Q: How can a small helical binder grip a surface where greasy proline, leucine and tryptophan side chains lie among charged groups and exposed loop backbone? That is the problem posed by this site on Gp37 protein from Moraxellaceae.

The target is: MSQDQDIIEDYLARLKASHPHLSVIPTPDKPSSYALRHSIGELLVQYASSDYVDPTTTGGDYIGAPLRDLPQRRRLNIQITVVVKSLSGAHGATEVLSTVRNSLKKFRPRHCLTQVYFTGEGFLSENQGVWHYGLKTAVEKWEK

The starting minibinder is: STEEELEYWRAQLKFYQEMLEIFQRVLRKILNSKHPKKYRKLRRFVERQVADFKRRVRHAKRKIRELEQ

Folding the sequences together gives this model.
């Protein structure tokens, strides 16, 4: 199992522990209008992207054997999508976003140098009373 | 659970030990180069990483020892 998958699994475990009343799953491979039949809300965890740091900025401008042996710093961007049926109330988007942010405080997945930190949050979509909000998170590791 | 925490810290220890070895190898190459002043900025950066990962290894080992008691 890859390190990236271990990191996703640690997110899922953390969010399941703090939100036992919600469906907490990886984002499904296929989009579905089905998403909310089974619970009062869902949290979807997705690898979104990575930003790789240019090796020359970590070790200077020199290109040579010592620099080529350096591992590369990588920021993994992992999105959590909050899927709910209302904006307000105990199970509404605002409250669920708040509890998700709190649950990820001081959280460091396996293989990571840093704790998880937040890079953005916002409305994604609404369809027939089902609201999707995104919480963008990041964590950093070394690639060998 | 205790078992889950042990799995976590053993994974982190392996990660920290691997990174420490990599940075120590790079530092040795810098110190053995014919032009060490050319690599002064890289040397300082690598020395910081070595020190940091040594601390992380000690911390992970301590956590594992505490959980195994």
């Amino acid at each position: 199992m890859s390190q990236d998958q271990d990191i996703i699994e640690d997110y899922l475990a953390r969010l399941k522990a703090s939100h036992p009343h919600l469906s907490v799953i990886p984002t499904p491979d296929k989009p579905s209008s089905y998403a909310l039949r089974h619970s009062i809300g869902e949290l979807l965890v997705q690898y979104a992207s990575s930003d790789y740091v240019d090796p020359t900025t970590t070790g200077g401008d020199y290109i040579g054997a010592p620099l080529r042996d350096l591992p590369q710093r990588r920021r993994l961007n992992i999105q959590i999508t909050v899927v709910v049926k209302s904006l307000s109330g105990a199970h509404g988007a605002t409250e669920v976003l708040s509890t998700v942010r709190n649950s990820l405080k001081k959280f460091r997945p396996r293989h990571c140098l840093t704790q998880v930190y937040f890079t953005g949050e916002g409305f994604l979509s609404e369809n027939q009373g089902v609201w999707h909000y995104g919480l963008k998170t990041a964590v950093e590791k070394w690639e060998k | 659970s205790t078992e889950e925490e042990l799995e976590y810290w053993r994974a982190q220890l392996k990660f920290y030990q691997e990174m420490l070895e990599i940075f120590q190898r790079v530092l040795r190459k810098i110190l053995n180069s014919k032009h060490p002043k050319k690599y002064r900025k890289l040397r300082r950066f690598v020395e910081r990483q070595v020190a940091d990962f040594k601390r992380r290894v000690r911390h992970a080992k301590r956590k594992i020892r505490e959980l195994e008691q």

A: It has to cover the greasy parts while giving the polar groups partners. All structures and binding outcomes here are computed predictions, with nothing measured experimentally.

Q: The first mutant changes binder valine 26 to lysine and lysine 38 to isoleucine. Val26, in helix 1, touches target Asp69 and Leu70; Lys38, in helix 2, contacts target Tyr62. Upgrade or downgrade?

A: A large predicted downgrade, with no reliable bound arrangement. A charge beside target Leu70 may be costly, but either swap could be responsible.

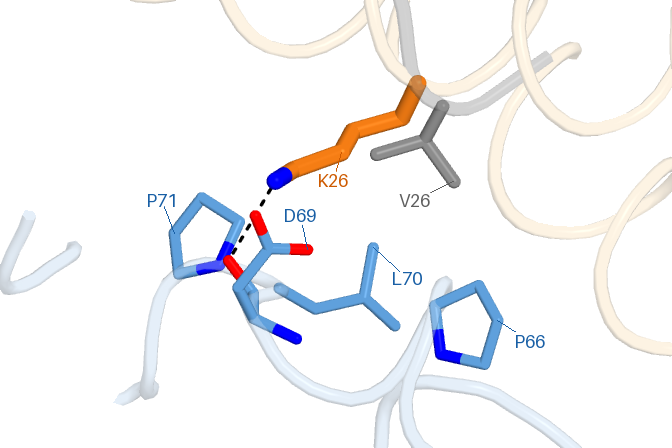
Valine 26 to lysine, with the old side chain gray, the new one orange, and target Pro66, Asp69, Leu70 and Pro71 blue. Throughout, dashed lines are the polar contacts of just the one model drawn; the text goes by what most predictions agree on, which may be fewer bonds.

Q: Binder Tyr8 hydrogen-bonds to target Arg108's backbone and lies against Arg110. How is binding affected by tyrosine 8 to isoleucine?

A: Very negatively, in the prediction, and the binder's placement becomes uncertain. Isoleucine offers neither ring nor hydroxyl, probably sacrificing both interactions.

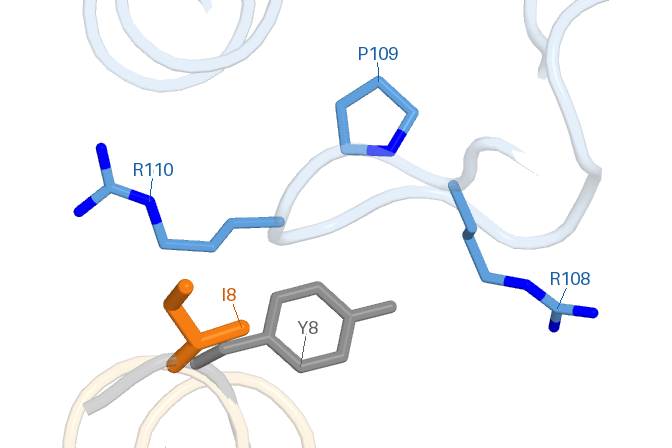
Tyrosine 8 to isoleucine, laid onto the earlier pose, near target Arg108, Pro109 and Arg110.

Q: Next come alanine 11 to glutamate and glutamine 12 to threonine. Both original residues touch target Arg110, and Gln12 hydrogen-bonds to the target backbone at His111 and Cys112. Does this mutant bind less well?

A: Yes, it is predicted to bind far less well, with no convincing fit. Threonine may be too short to reach that backbone, though glutamate could also contribute.

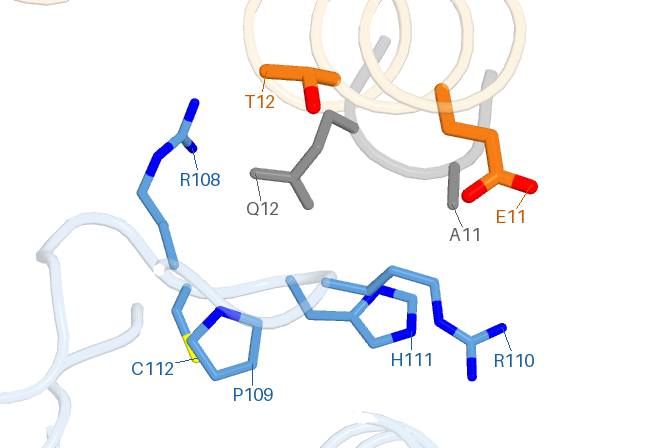
Glutamine 12 to threonine and alanine 11 to glutamate beside target Arg108 through Cys112.

Q: Binder Glu7 forms a salt bridge with target Arg110, while Phe53 rests on target Leu113 and Trp142. Would glutamate 7 to methionine with phenylalanine 53 to valine be worth keeping?

A: No, modelled binding declines. Neither replacement keeps a steady contact, suggesting that the charge, the ring or both are missed.

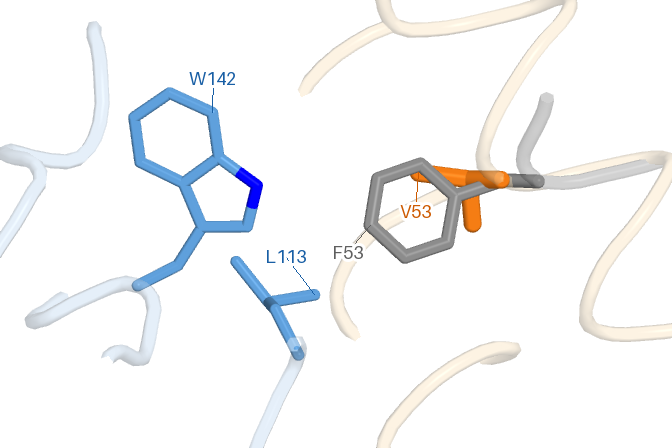
Phenylalanine 53 to valine near target Leu113 and Trp142.

Q: At those same positions, is glutamate 7 to tyrosine with phenylalanine 53 to isoleucine an upgrade or a downgrade?

A: A steep computed downgrade, leaving no trustworthy complex to inspect. The same charge and ring disappear, and their effects remain entangled.

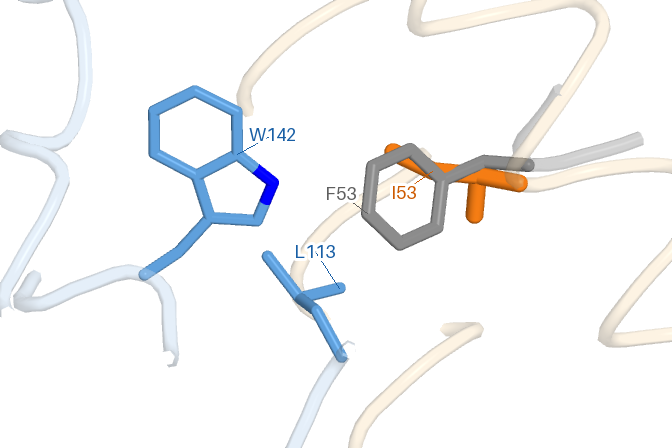
Phenylalanine 53 to isoleucine near target Leu113 and Trp142.

Q: Binder Phe15, in helix 1, leans on target His111. How does phenylalanine 15 to tyrosine affect binding?

A: Positively, by prediction, and this replaces the start as the best design so far. The ring still meets His111, and a hydrogen bond to target Trp142's backbone appears. The added hydroxyl likely supplies a polar partner without sacrificing packing.

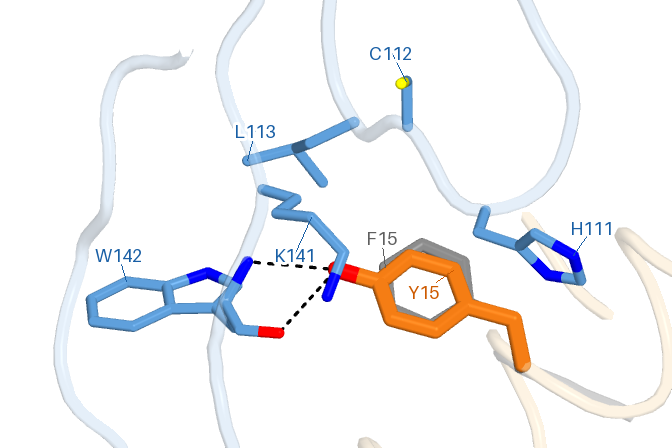
Phenylalanine 15 to tyrosine near target His111 and Trp142.

Q: With Tyr15 carried forward, binder Met19 touches target Pro71 and Trp142. Does the methionine 19 to isoleucine mutant bind less well?

A: No, it is expected to bind about as well. Isoleucine keeps Trp142 but loses Pro71, apparently a dispensable contact here. Methionine stays.

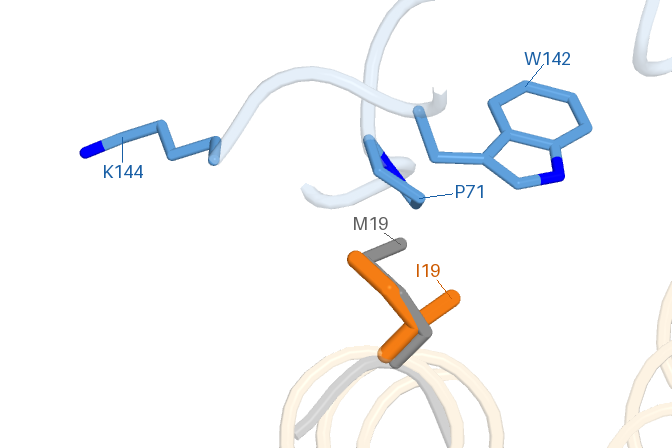
Methionine 19 to isoleucine near target Pro71, Trp142 and Lys144.

Q: Would tyrosine 8 to glutamate with arginine 40 to methionine be worth adopting? Tyr8 holds target Arg108 and Arg110; Arg40 has no regular target partner.

A: No, predicted binding declines. Glu8 only grazes target Arg14, Met40 stays unengaged, and binder Ala11 and Gln12 lose target Arg110. Removing tyrosine plausibly loosens this end.

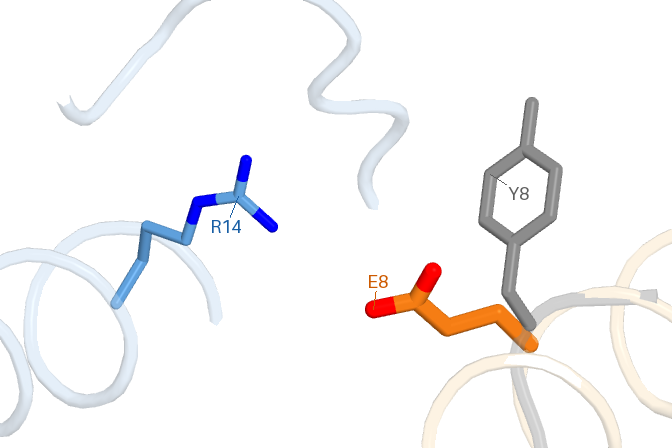
Tyrosine 8 to glutamate near target Arg14, with the old binder laid onto the new pose.

Q: Binder Glu5, early in helix 1, makes no lasting target contact. Is glutamate 5 to glutamine an upgrade or a downgrade?

A: Neither; the prediction is a sideways move, and it is not kept. Glutamine also finds no partner, so this charge probably matters little.

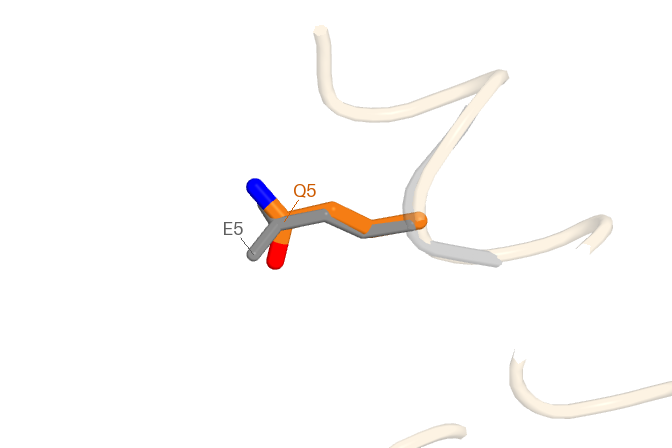
Glutamate 5 to glutamine, with no target residue close enough to draw.

Q: How is binding affected by valine 26 to phenylalanine with arginine 56 to methionine? Val26 touches target Asp69 and Leu70. Arg56 touches target Leu113 and hydrogen-bonds to its backbone, but sits near the target's likewise positive Arg108.

A: Very negatively, as modelled. Met56 still touches Leu113 but loses the hydrogen bond. Phe26 adds target Pro66, while binder Ile30 and Tyr39 lose it. Crowding, the missing bond or both may outweigh any relief from repulsion.

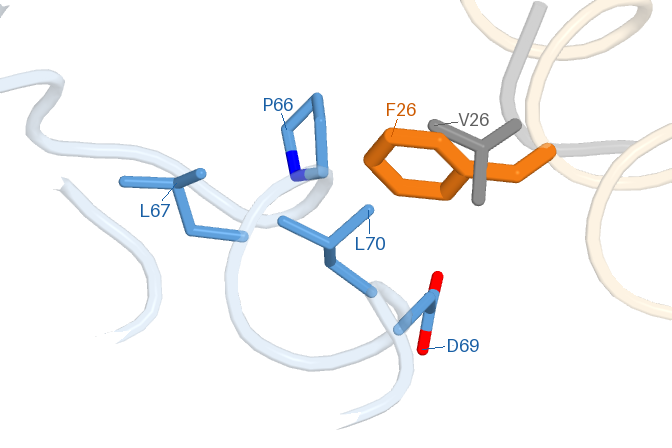
Valine 26 to phenylalanine near target Pro66, Leu67, Asp69 and Leu70.

Q: Binder Lys41, in helix 2, has no steady hold on the target. Does lysine 41 to tryptophan weaken binding?

A: No, computed binding is about the same, so lysine stays. Trp41 gains packing and a backbone hydrogen bond with target Tyr62, but binder Lys38 stops packing there, perhaps an even trade.

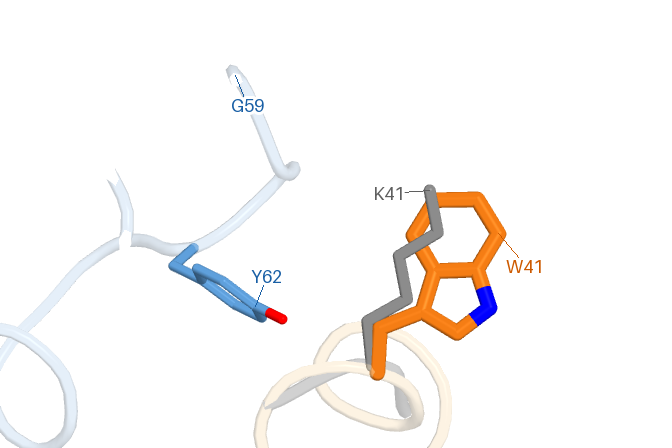
Lysine 41 to tryptophan near target Gly59 and Tyr62.

Q: Would alanine 11 to threonine with isoleucine 22 to alanine be worth keeping? Ala11 touches target Arg110, and Ile22 touches target Pro71 and Lys144.

A: Yes, predicted binding improves, making this the best design so far. Thr11 reaches target His111 as well as Arg110, Ala22 retains only Lys144, and binder Val26 gains target Pro66. Adding bulk at one spot and trimming another may seat helix 1 better, though neither swap is isolated.

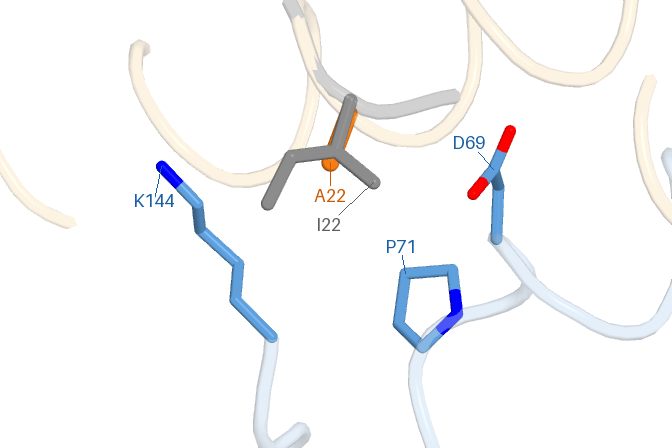
Isoleucine 22 to alanine near target Asp69, Pro71 and Lys144.

Q: From there, is tyrosine 15 to phenylalanine with phenylalanine 53 to tyrosine an upgrade or a downgrade? Tyr15 engages target His111 and Trp142's backbone; Phe53 covers target Leu113 and Trp142.

A: A large predicted downgrade, without a dependable placement. One swap removes a bonding hydroxyl, and the other may force a hydroxyl into a greasy contact. Both could hurt.

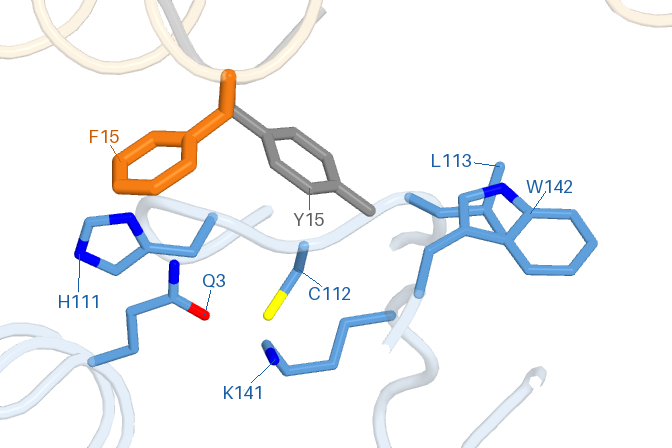
Tyrosine 15 to phenylalanine near target His111 and Trp142.

Q: Binder Gln49, in helix 2, just brushes target Trp142. How is binding affected by glutamine 49 to arginine?

A: It isn't, really, in the prediction. Arginine lies against Trp142, but that seems to add little, and glutamine stays.

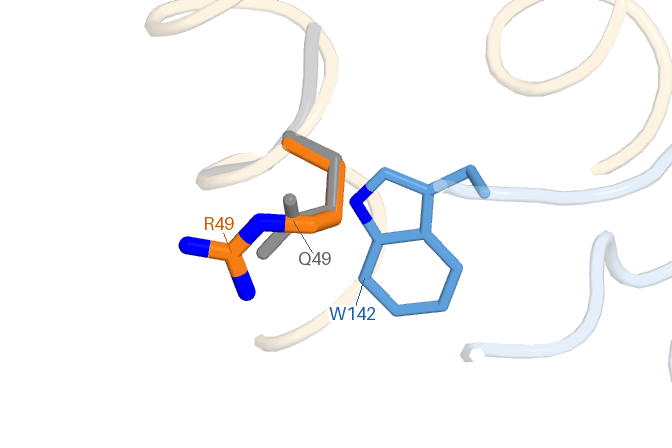
Glutamine 49 to arginine beside target Trp142.

Q: Does tyrosine 15 to glutamine, replacing the binder's link to target His111 and Trp142, weaken binding?

A: Yes, modelled binding is far weaker. Gln15 touches His111 and hydrogen-bonds to target Gln3, but the Trp142 bond is gone. Despite some new packing elsewhere, a flexible amide seems a poor substitute for the ring.

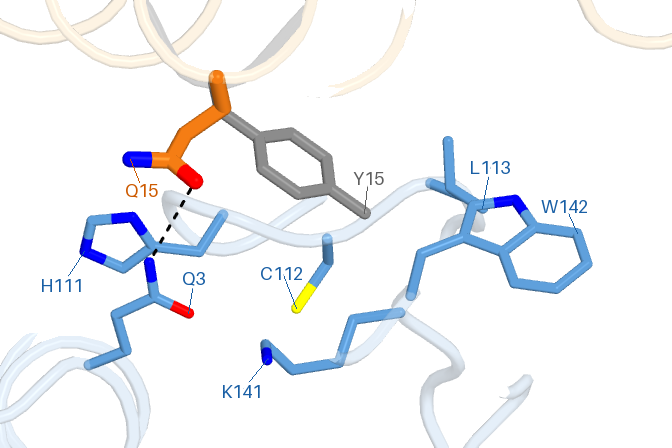
Tyrosine 15 to glutamine near target Gln3, His111 and Trp142.

Q: Would glutamine 49 to valine, at that glancing contact with target Trp142, be worth keeping?

A: Not especially; expected binding barely changes. Valine makes no consistent contact. Together with the arginine result, this suggests a tolerant position.

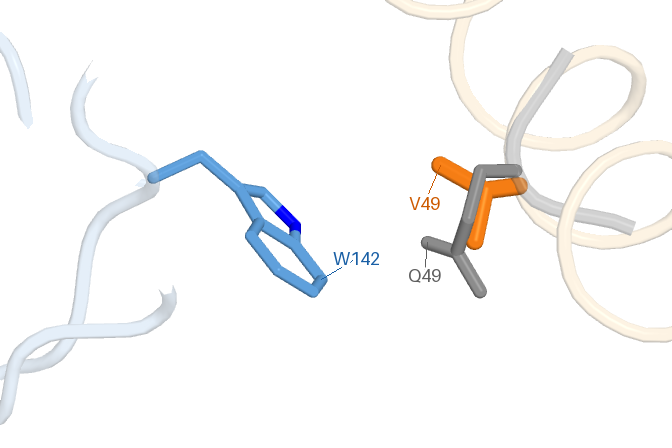
Glutamine 49 to valine beside target Trp142.

Q: Which design is best overall?

A: The one combining phenylalanine 15 to tyrosine, alanine 11 to threonine and isoleucine 22 to alanine. It is predicted to bind far better than the start, with a confidently modelled interface.

Its sequence is: STEEELEYWRTQLKYYQEMLEAFQRVLRKILNSKHPKKYRKLRRFVERQVADFKRRVRHAKRKIRELEQ

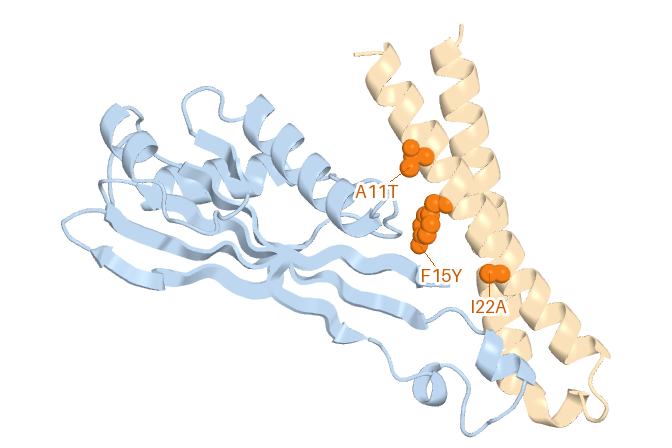
The final complex, with the target pale blue, the binder pale orange and side chains that differ from the start as orange spheres.

Q: What does this target want from a binder?

A: The predictions favor side chains that both pack and hydrogen-bond to target backbone: binder Tyr8 to Arg108, Gln12 to His111 and Cys112, Tyr15 to Trp142, and Arg56 to Leu113. They also favor binder Thr11 and Ala22 as a pair.

In the modelled complex, the binder's nonpolar Met19, Phe23, Phe45 and Phe53 surround target Trp142. Binder Val26, Ile30, Tyr39 and Leu42 cover the patch around target Pro66 and Leu70, and binder Lys29 pairs with target Asp69, though many of these positions are never varied.

The predictions argue against removing the binder's rings at 8 and 15. Less certainly, because the swaps come in pairs, they disfavor charge or bulk at 26 and replacing Gln12, Phe53 or Arg56. Extra contacts from positions 41 and 49 bring no clear predicted gain.